User: I want to learn what makes a nanobody suit this target, a barstar (barnase inhibitor) domain-containing protein from Streptosporangiaceae. The target sequence is: MRGWPVLSRGMFERGPLTAYEEMLRAVTPHRVDGTAVTTSAEAMTAIAEALSFPERFGHNLDALYDCLTDLSWLPPGEHVLVWSEPSVLSGADRPAYDAIRTVLSDAVSDGTPQEAFLSVLLLTD
The starting nanobody, which is the first template, is: QVQLVESGGGLVQAGGSLRLSCAASGRTFRILSMAWFRQAPGKEREFVAAVAYFGTTEYADSVKGRFTISRDNAKNTVFLQMNSLKPEDTAVYYCAASESVRVGTTEESYDYWGQGTQVTVSS
Where do they meet?

Model: Numbering runs sequentially along each chain, not by an antibody scheme. The target offers mostly helical residues, Leu61, Asp62, Tyr65, Asp66, Thr102, Val103 and Asp106, plus Asn60 in a loop. It is an acidic surface with a few nonpolar and aromatic patches.

On the binder, Leu32 in CDR1 packs against the target's Tyr65. In CDR2, Ala52 packs on Asp62, while Tyr53, Phe54, Gly55 and Thr56 all make backbone hydrogen bonds to Asp62. Phe54 also packs on Leu61, Asp62, Tyr65, Val103 and Asp106, and Thr56's side chain hydrogen-bonds to Asn60 and Asp62. In CDR3, Val101 packs on Asp62, Tyr65 and Asp66, and Arg102 forms a salt bridge with Asp66.

Every structure and every verdict here is computed; nothing has been measured in a laboratory.

User: Take Phe54 to Tyr first. How does that mutant compare with the template?

Model: It is a better predicted binder, so Tyr54 joins the template. Like Phe54, Tyr54 packs on the target's Leu61, Asp62, Tyr65 and Val103 and keeps the backbone hydrogen bond to Asp62. What is new is a side-chain hydrogen bond to Asp106, where Phe54 only packed. The likely reason is that Tyr keeps the aromatic ring and adds a hydroxyl, which suits an acidic neighbour.

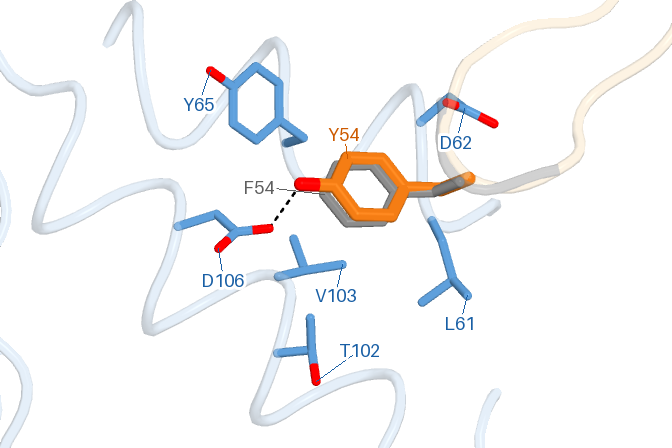
Phe54 (gray) to Tyr (orange) in the binder, with the target's Leu61, Asp62, Tyr65, Thr102, Val103 and Asp106 in blue. Throughout, dashed lines are the polar contacts of just the one model drawn; the description keeps to bonds found in a majority of the models.

User: Now the mutant with two swaps, Tyr54 to Trp and Gly55 to Leu?

Model: It scores far below the template, which stays as it was. Tyr54 had its packing and its hydrogen bond to Asp106, and Gly55 its backbone hydrogen bond to Asp62. For the mutant, the prediction settles on no dependable pose, so there are no new contacts to compare. Both side chains are bulkier than the ones they replace, which may be too much here, but the pair can't be split.

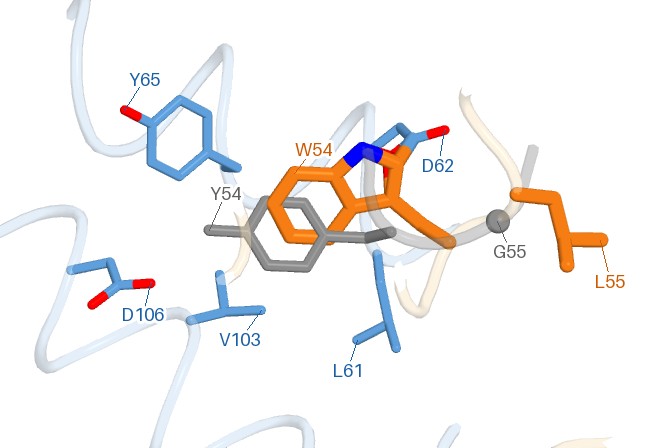
Tyr54 to Trp and Gly55 to Leu in the binder, with the target's Leu61, Asp62, Tyr65, Val103 and Asp106.

User: What about CDR3, with Val101 to Leu and Arg102 to Met together?

Model: This mutant is predicted to bind much more weakly. In the template, Val101 packs on the target's Asp62, Tyr65 and Asp66. Arg102 packs on Asp66 and pairs with its charge, though it also sits near a like charge, the target's Arg56. The mutant has no trustworthy pose. Met carries no charge to answer Asp66, which probably hurts, but Leu101 may share the blame.

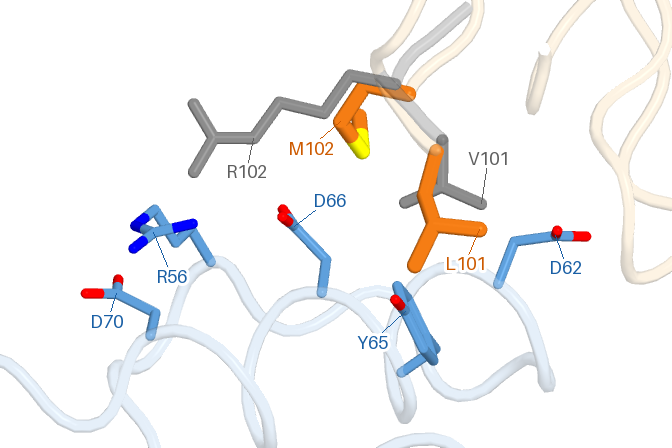
Val101 to Leu and Arg102 to Met, laid onto the earlier design's pose, with the target's Arg56, Asp62, Tyr65, Asp66 and Asp70.

User: And Gly55 to Leu with Val101 to Thr?

Model: A poorer predicted binder, by a plain margin rather than a large one, so the template holds. Leu55 keeps the backbone hydrogen bond to Asp62. Thr101 packs only on Tyr65, having lost Asp62 and Asp66. Elsewhere, Leu32 no longer packs on Tyr65, and Arg102 stops packing on Asp66 while also moving away from the target's Arg56. Thr is more polar than Val, which may weaken the packing, though Leu55 could be contributing too.

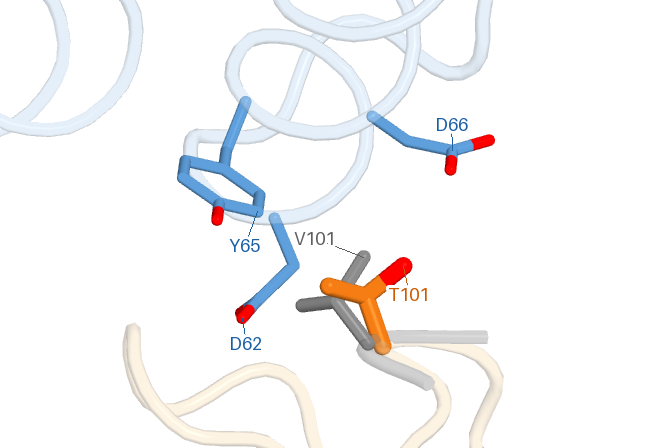
Val101 to Thr in the binder, with the target's Asp62, Tyr65 and Asp66.

User: Leu32 to Ile looks like a mild swap. How does it fare alone?

Model: Far below the template, despite the similar chemistry. Leu32 packs on the target's Tyr65; Ile32 finds no lasting contact, and the whole pose shifts. Val101 then loses its packing on Asp62, and Arg102 loses its packing on Asp66 along with its closeness to Arg56. Leu and Ile are equally nonpolar but differently shaped, so shape is the likelier culprit.

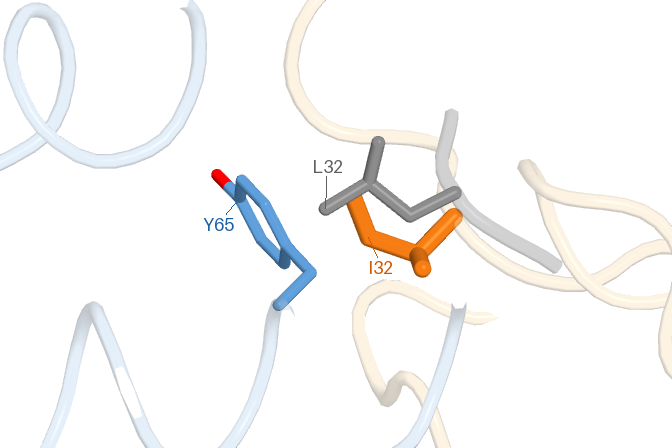
Leu32 to Ile in the binder, with the target's Tyr65.

User: Next, Tyr53 to Arg together with Arg102 to His?

Model: This mutant comes out about level with the template, and the swaps are not carried forward. Arg53 keeps the backbone hydrogen bond to Asp62 and adds salt bridges with the target's Asp106 and Asp110. His102, meanwhile, only grazes Asp66: the salt bridge is gone, as is the nearby like charge of Arg56. Perhaps charge gained at one position offsets charge lost at the other.

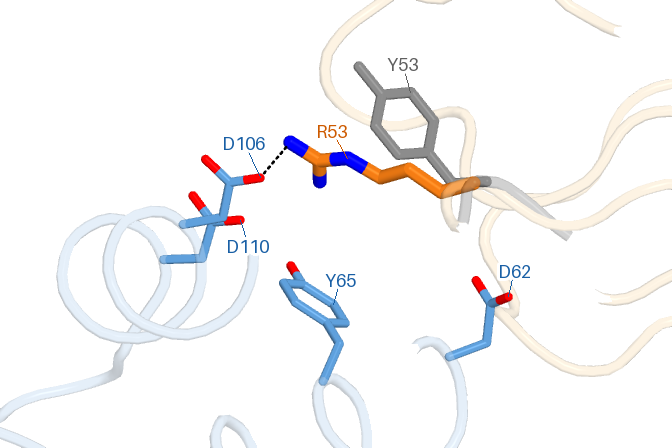
Tyr53 to Arg in the binder, with the target's Asp62, Tyr65, Asp106 and Asp110.

User: What do Tyr53 to Asn and Tyr54 to Lys do as a pair?

Model: They are predicted to weaken binding greatly. Tyr53 gives a backbone hydrogen bond to Asp62, and Tyr54 gives the broad packing plus the hydrogen bond to Asp106. With both replaced, the model offers no pose worth reading. Lys54 brings a positive charge towards acidic residues but no aromatic ring, and that missing ring may matter more. Asn53's share is unknown.

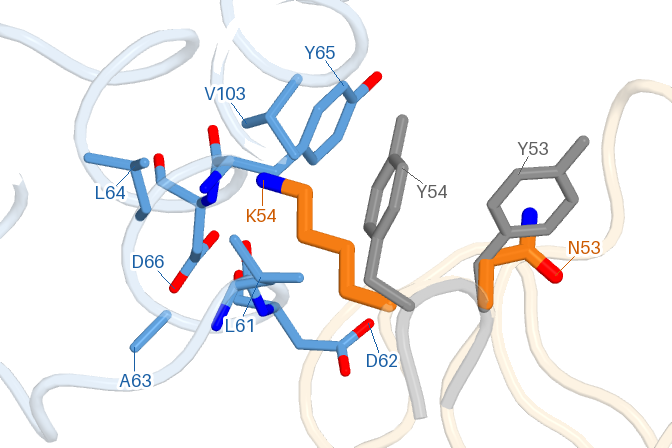
Tyr53 to Asn and Tyr54 to Lys, laid onto the earlier design's pose, with the target's Leu61, Asp62, Ala63, Leu64, Tyr65, Asp66 and Val103.

User: And Tyr54 to Asp, by itself?

Model: It scores far below the template, and here a single swap carries the whole effect. Tyr54's contacts with Leu61, Asp62, Tyr65, Val103 and Asp106 have no counterpart to compare, because the mutant's placement is too uncertain. Asp is small and negative, and it would face the target's own Asp62 and Asp106, so lost packing and charge repulsion are both plausible reasons.

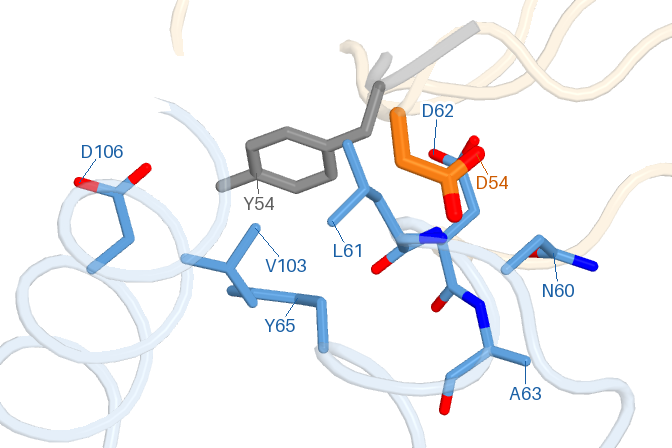
Tyr54 to Asp, laid onto the earlier design's pose, with the target's Asn60, Leu61, Asp62, Ala63, Tyr65, Val103 and Asp106.

User: Then Tyr53 to Lys with Val101 to Ile?

Model: This pair is predicted to bind much more tightly, and both swaps enter the template. Lys53 keeps the backbone hydrogen bond to Asp62 and gains a salt bridge with the target's Asp106. Ile101 packs on the same three residues as Val101 did: Asp62, Tyr65 and Asp66. The new charge pairing is the visible gain, but Ile101's slightly larger nonpolar side chain may also help; the two were never tested apart.

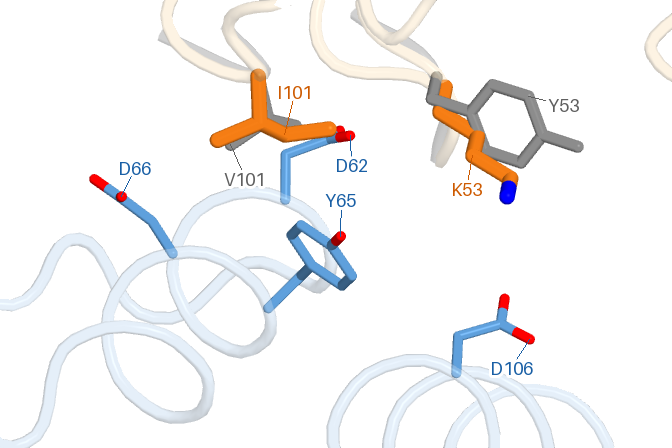
Tyr53 to Lys and Val101 to Ile in the binder, with the target's Asp62, Tyr65, Asp66 and Asp106.

User: From that new template, how about Tyr54 to Phe and Ile101 to Thr?

Model: A far poorer predicted binder. Phe54 keeps the packing and the backbone hydrogen bond to Asp62 but gives up the side-chain hydrogen bond to Asp106. Thr101 hydrogen-bonds to and packs on Asp66, yet loses Asp62 and Tyr65. Arg102 also loses its packing and salt bridge with Asp66. Less nonpolar contact at 101 and no hydroxyl at 54 could both count, in unknown proportions.

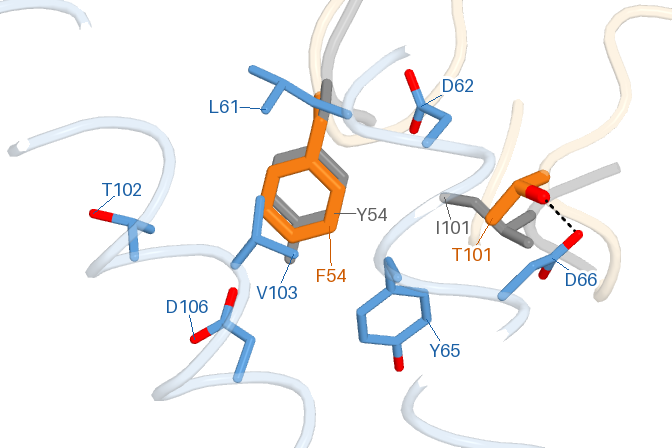
Tyr54 to Phe and Ile101 to Thr in the binder, with the target's Leu61, Asp62, Tyr65, Asp66, Thr102, Val103 and Asp106.

User: Does Tyr54 to Asn do the job, as a lone swap?

Model: No, it scores far below the template. Asn can hydrogen-bond, as Tyr does, but it is small and has no ring to cover Leu61, Tyr65 and Val103. That is the probable weakness, though without a reliable pose it can't be checked contact by contact.

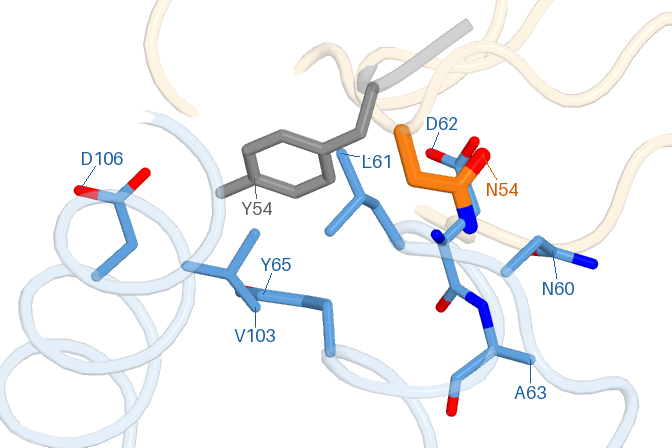
Tyr54 to Asn, laid onto the earlier design's pose, with the target's Asn60, Leu61, Asp62, Ala63, Tyr65, Val103 and Asp106.

User: Leu32 to Asn plus Ala52 to Pro?

Model: Much weaker predicted binding, and the template is unchanged. Leu32 packs on Tyr65 and Ala52 on Asp62; the mutant yields no pose firm enough to show what replaces them. Asn32 puts a polar group where a nonpolar one met an aromatic ring, a likely cost. Pro52 may add its own, since proline restricts the backbone.

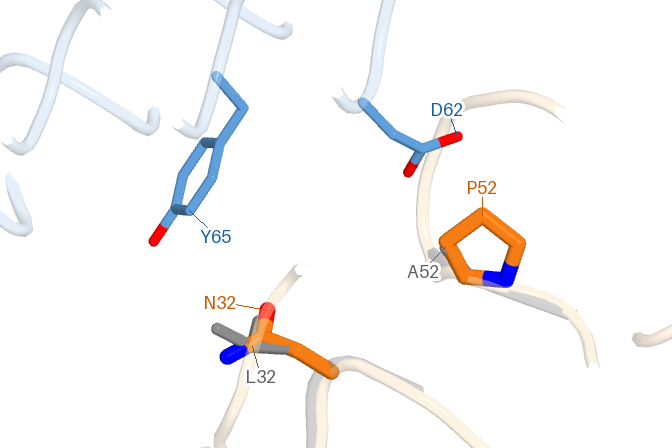
Leu32 to Asn and Ala52 to Pro, laid onto the earlier design's pose, with the target's Asp62 and Tyr65.

User: Back in CDR3, Ile101 to Ser with Arg102 to Gln?

Model: Far below the template again. Ser101 makes a hydrogen bond to Asp66 but drops Ile101's packing on Asp62, Tyr65 and Asp66. Gln102 holds no steady contact, so the salt bridge with Asp66 disappears, and Lys53's salt bridge with Asp106 goes too. Losing both nonpolar bulk and positive charge probably explains much of the fall, without saying which swap matters more.

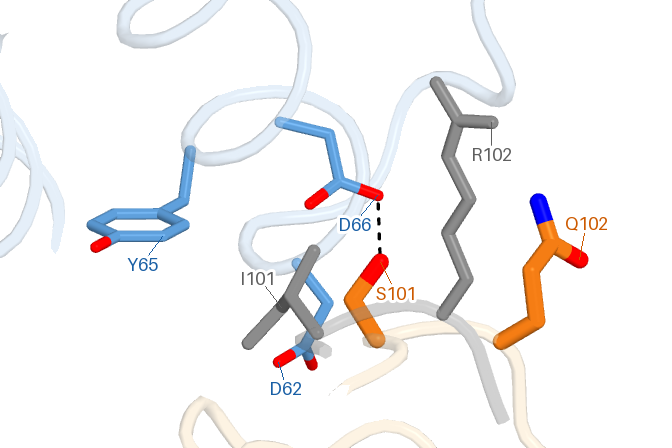
Ile101 to Ser and Arg102 to Gln in the binder, with the target's Asp62, Tyr65 and Asp66.

User: And Tyr54 to Arg alongside Thr56 to Asn?

Model: This mutant is predicted to bind far more weakly. It replaces Tyr54's packing and Thr56's contacts, which are hydrogen bonds to Asn60 and Asp62 and packing on Asp62. No believable pose emerges. Arg54 has the charge to suit acidic residues but lacks an aromatic ring, a possible reason; the part played by Asn56 stays open.

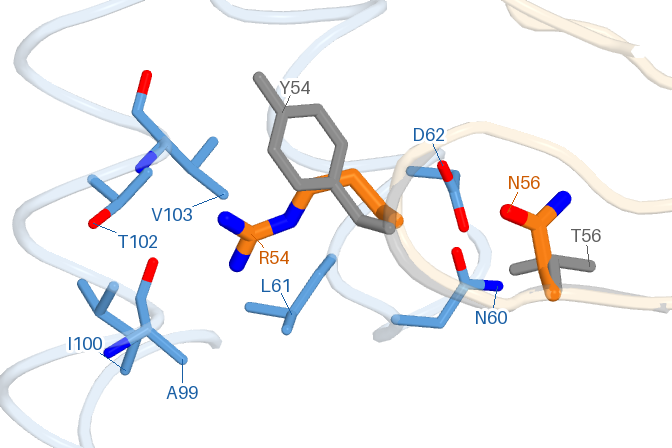
Tyr54 to Arg and Thr56 to Asn, laid onto the earlier design's pose, with the target's Asn60, Leu61, Asp62, Ala99, Ile100, Thr102 and Val103.

User: What of Ala52 to Gly and Gly55 to Thr?

Model: A far poorer predicted binder, though the contacts hardly show why. Gly52 has only a faint touch on Asp62 where Ala52 packed, and Thr55 keeps the backbone hydrogen bond to Asp62. Losing one small methyl group seems too little to account for so large a drop.

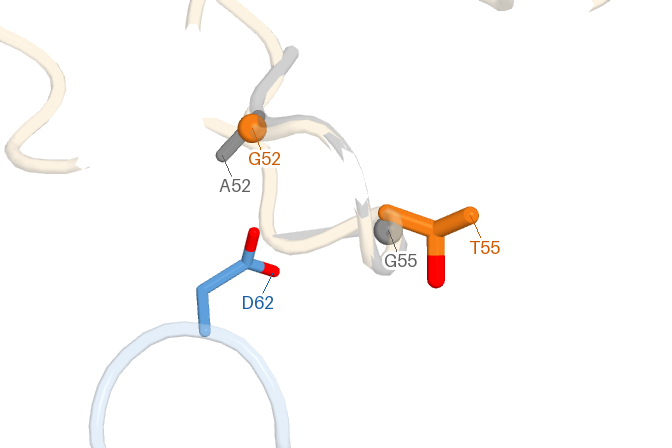
Ala52 to Gly and Gly55 to Thr in the binder, with the target's Asp62.

User: Leu32 to Ile with Tyr54 to Ile?

Model: It falls far below the template, which stands. Leu32's packing on Tyr65 and Tyr54's contacts, including the hydrogen bond to Asp106, give way to an arrangement the model can't pin down. Ile54 is nonpolar but has neither ring nor hydroxyl, which may count against it. Ile32 also did badly alone in the earlier template, so both swaps are suspects.

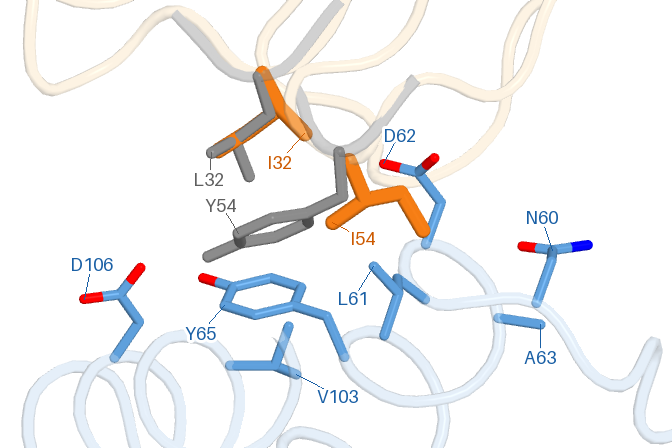
Leu32 to Ile and Tyr54 to Ile, laid onto the earlier design's pose, with the target's Asn60, Leu61, Asp62, Ala63, Tyr65, Val103 and Asp106.

User: So which design comes out on top overall?

Model: The template with Lys53, Tyr54 and Ile101, which is predicted to bind far more tightly than the starting nanobody. Its sequence is: QVQLVESGGGLVQAGGSLRLSCAASGRTFRILSMAWFRQAPGKEREFVAAVAKYGTTEYADSVKGRFTISRDNAKNTVFLQMNSLKPEDTAVYYCAASESIRVGTTEESYDYWGQGTQVTVSS

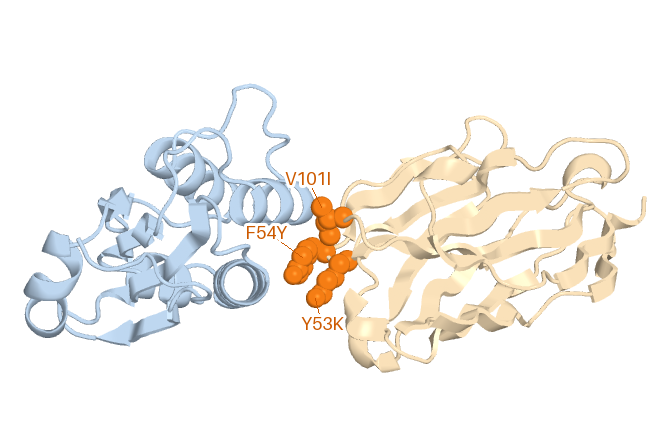
The whole final complex, with the target in pale blue, the binder in pale orange, and the side chains that differ from the start as orange spheres.

User: What does this target want from a binder, then?

Model: The predictions favor an aromatic side chain with a hydroxyl at 54: Tyr covers Leu61, Tyr65 and Val103 and reaches Asp106. Phe is the nearest substitute but scores lower, and Asp and Asn fail on their own. Trp, Lys, Arg and Ile appear only in pairs that fall far, so their individual cost is less certain.

Around that centre, they favor positive charge facing the target's acids. Lys53 pairs with Asp106 in the best design, and Arg102 pairs with Asp66. Met or Gln at 102 came only in losing pairs, while His102 came out level alongside Arg53.

They also favor fitted nonpolar contacts: Leu at 32 against Tyr65, where even Ile fails alone, and Ile or Val at 101. Thr, Ser and Leu at 101 all sit in losing pairs. Ala52, Gly55 and Thr56 look best left alone, though every swap there was tested with another.

What to avoid, then, is negative charge or a small polar side chain at 54, and, more tentatively, loss of positive charge at 102 or of nonpolar bulk at 101. Whether the best design truly binds remains unknown.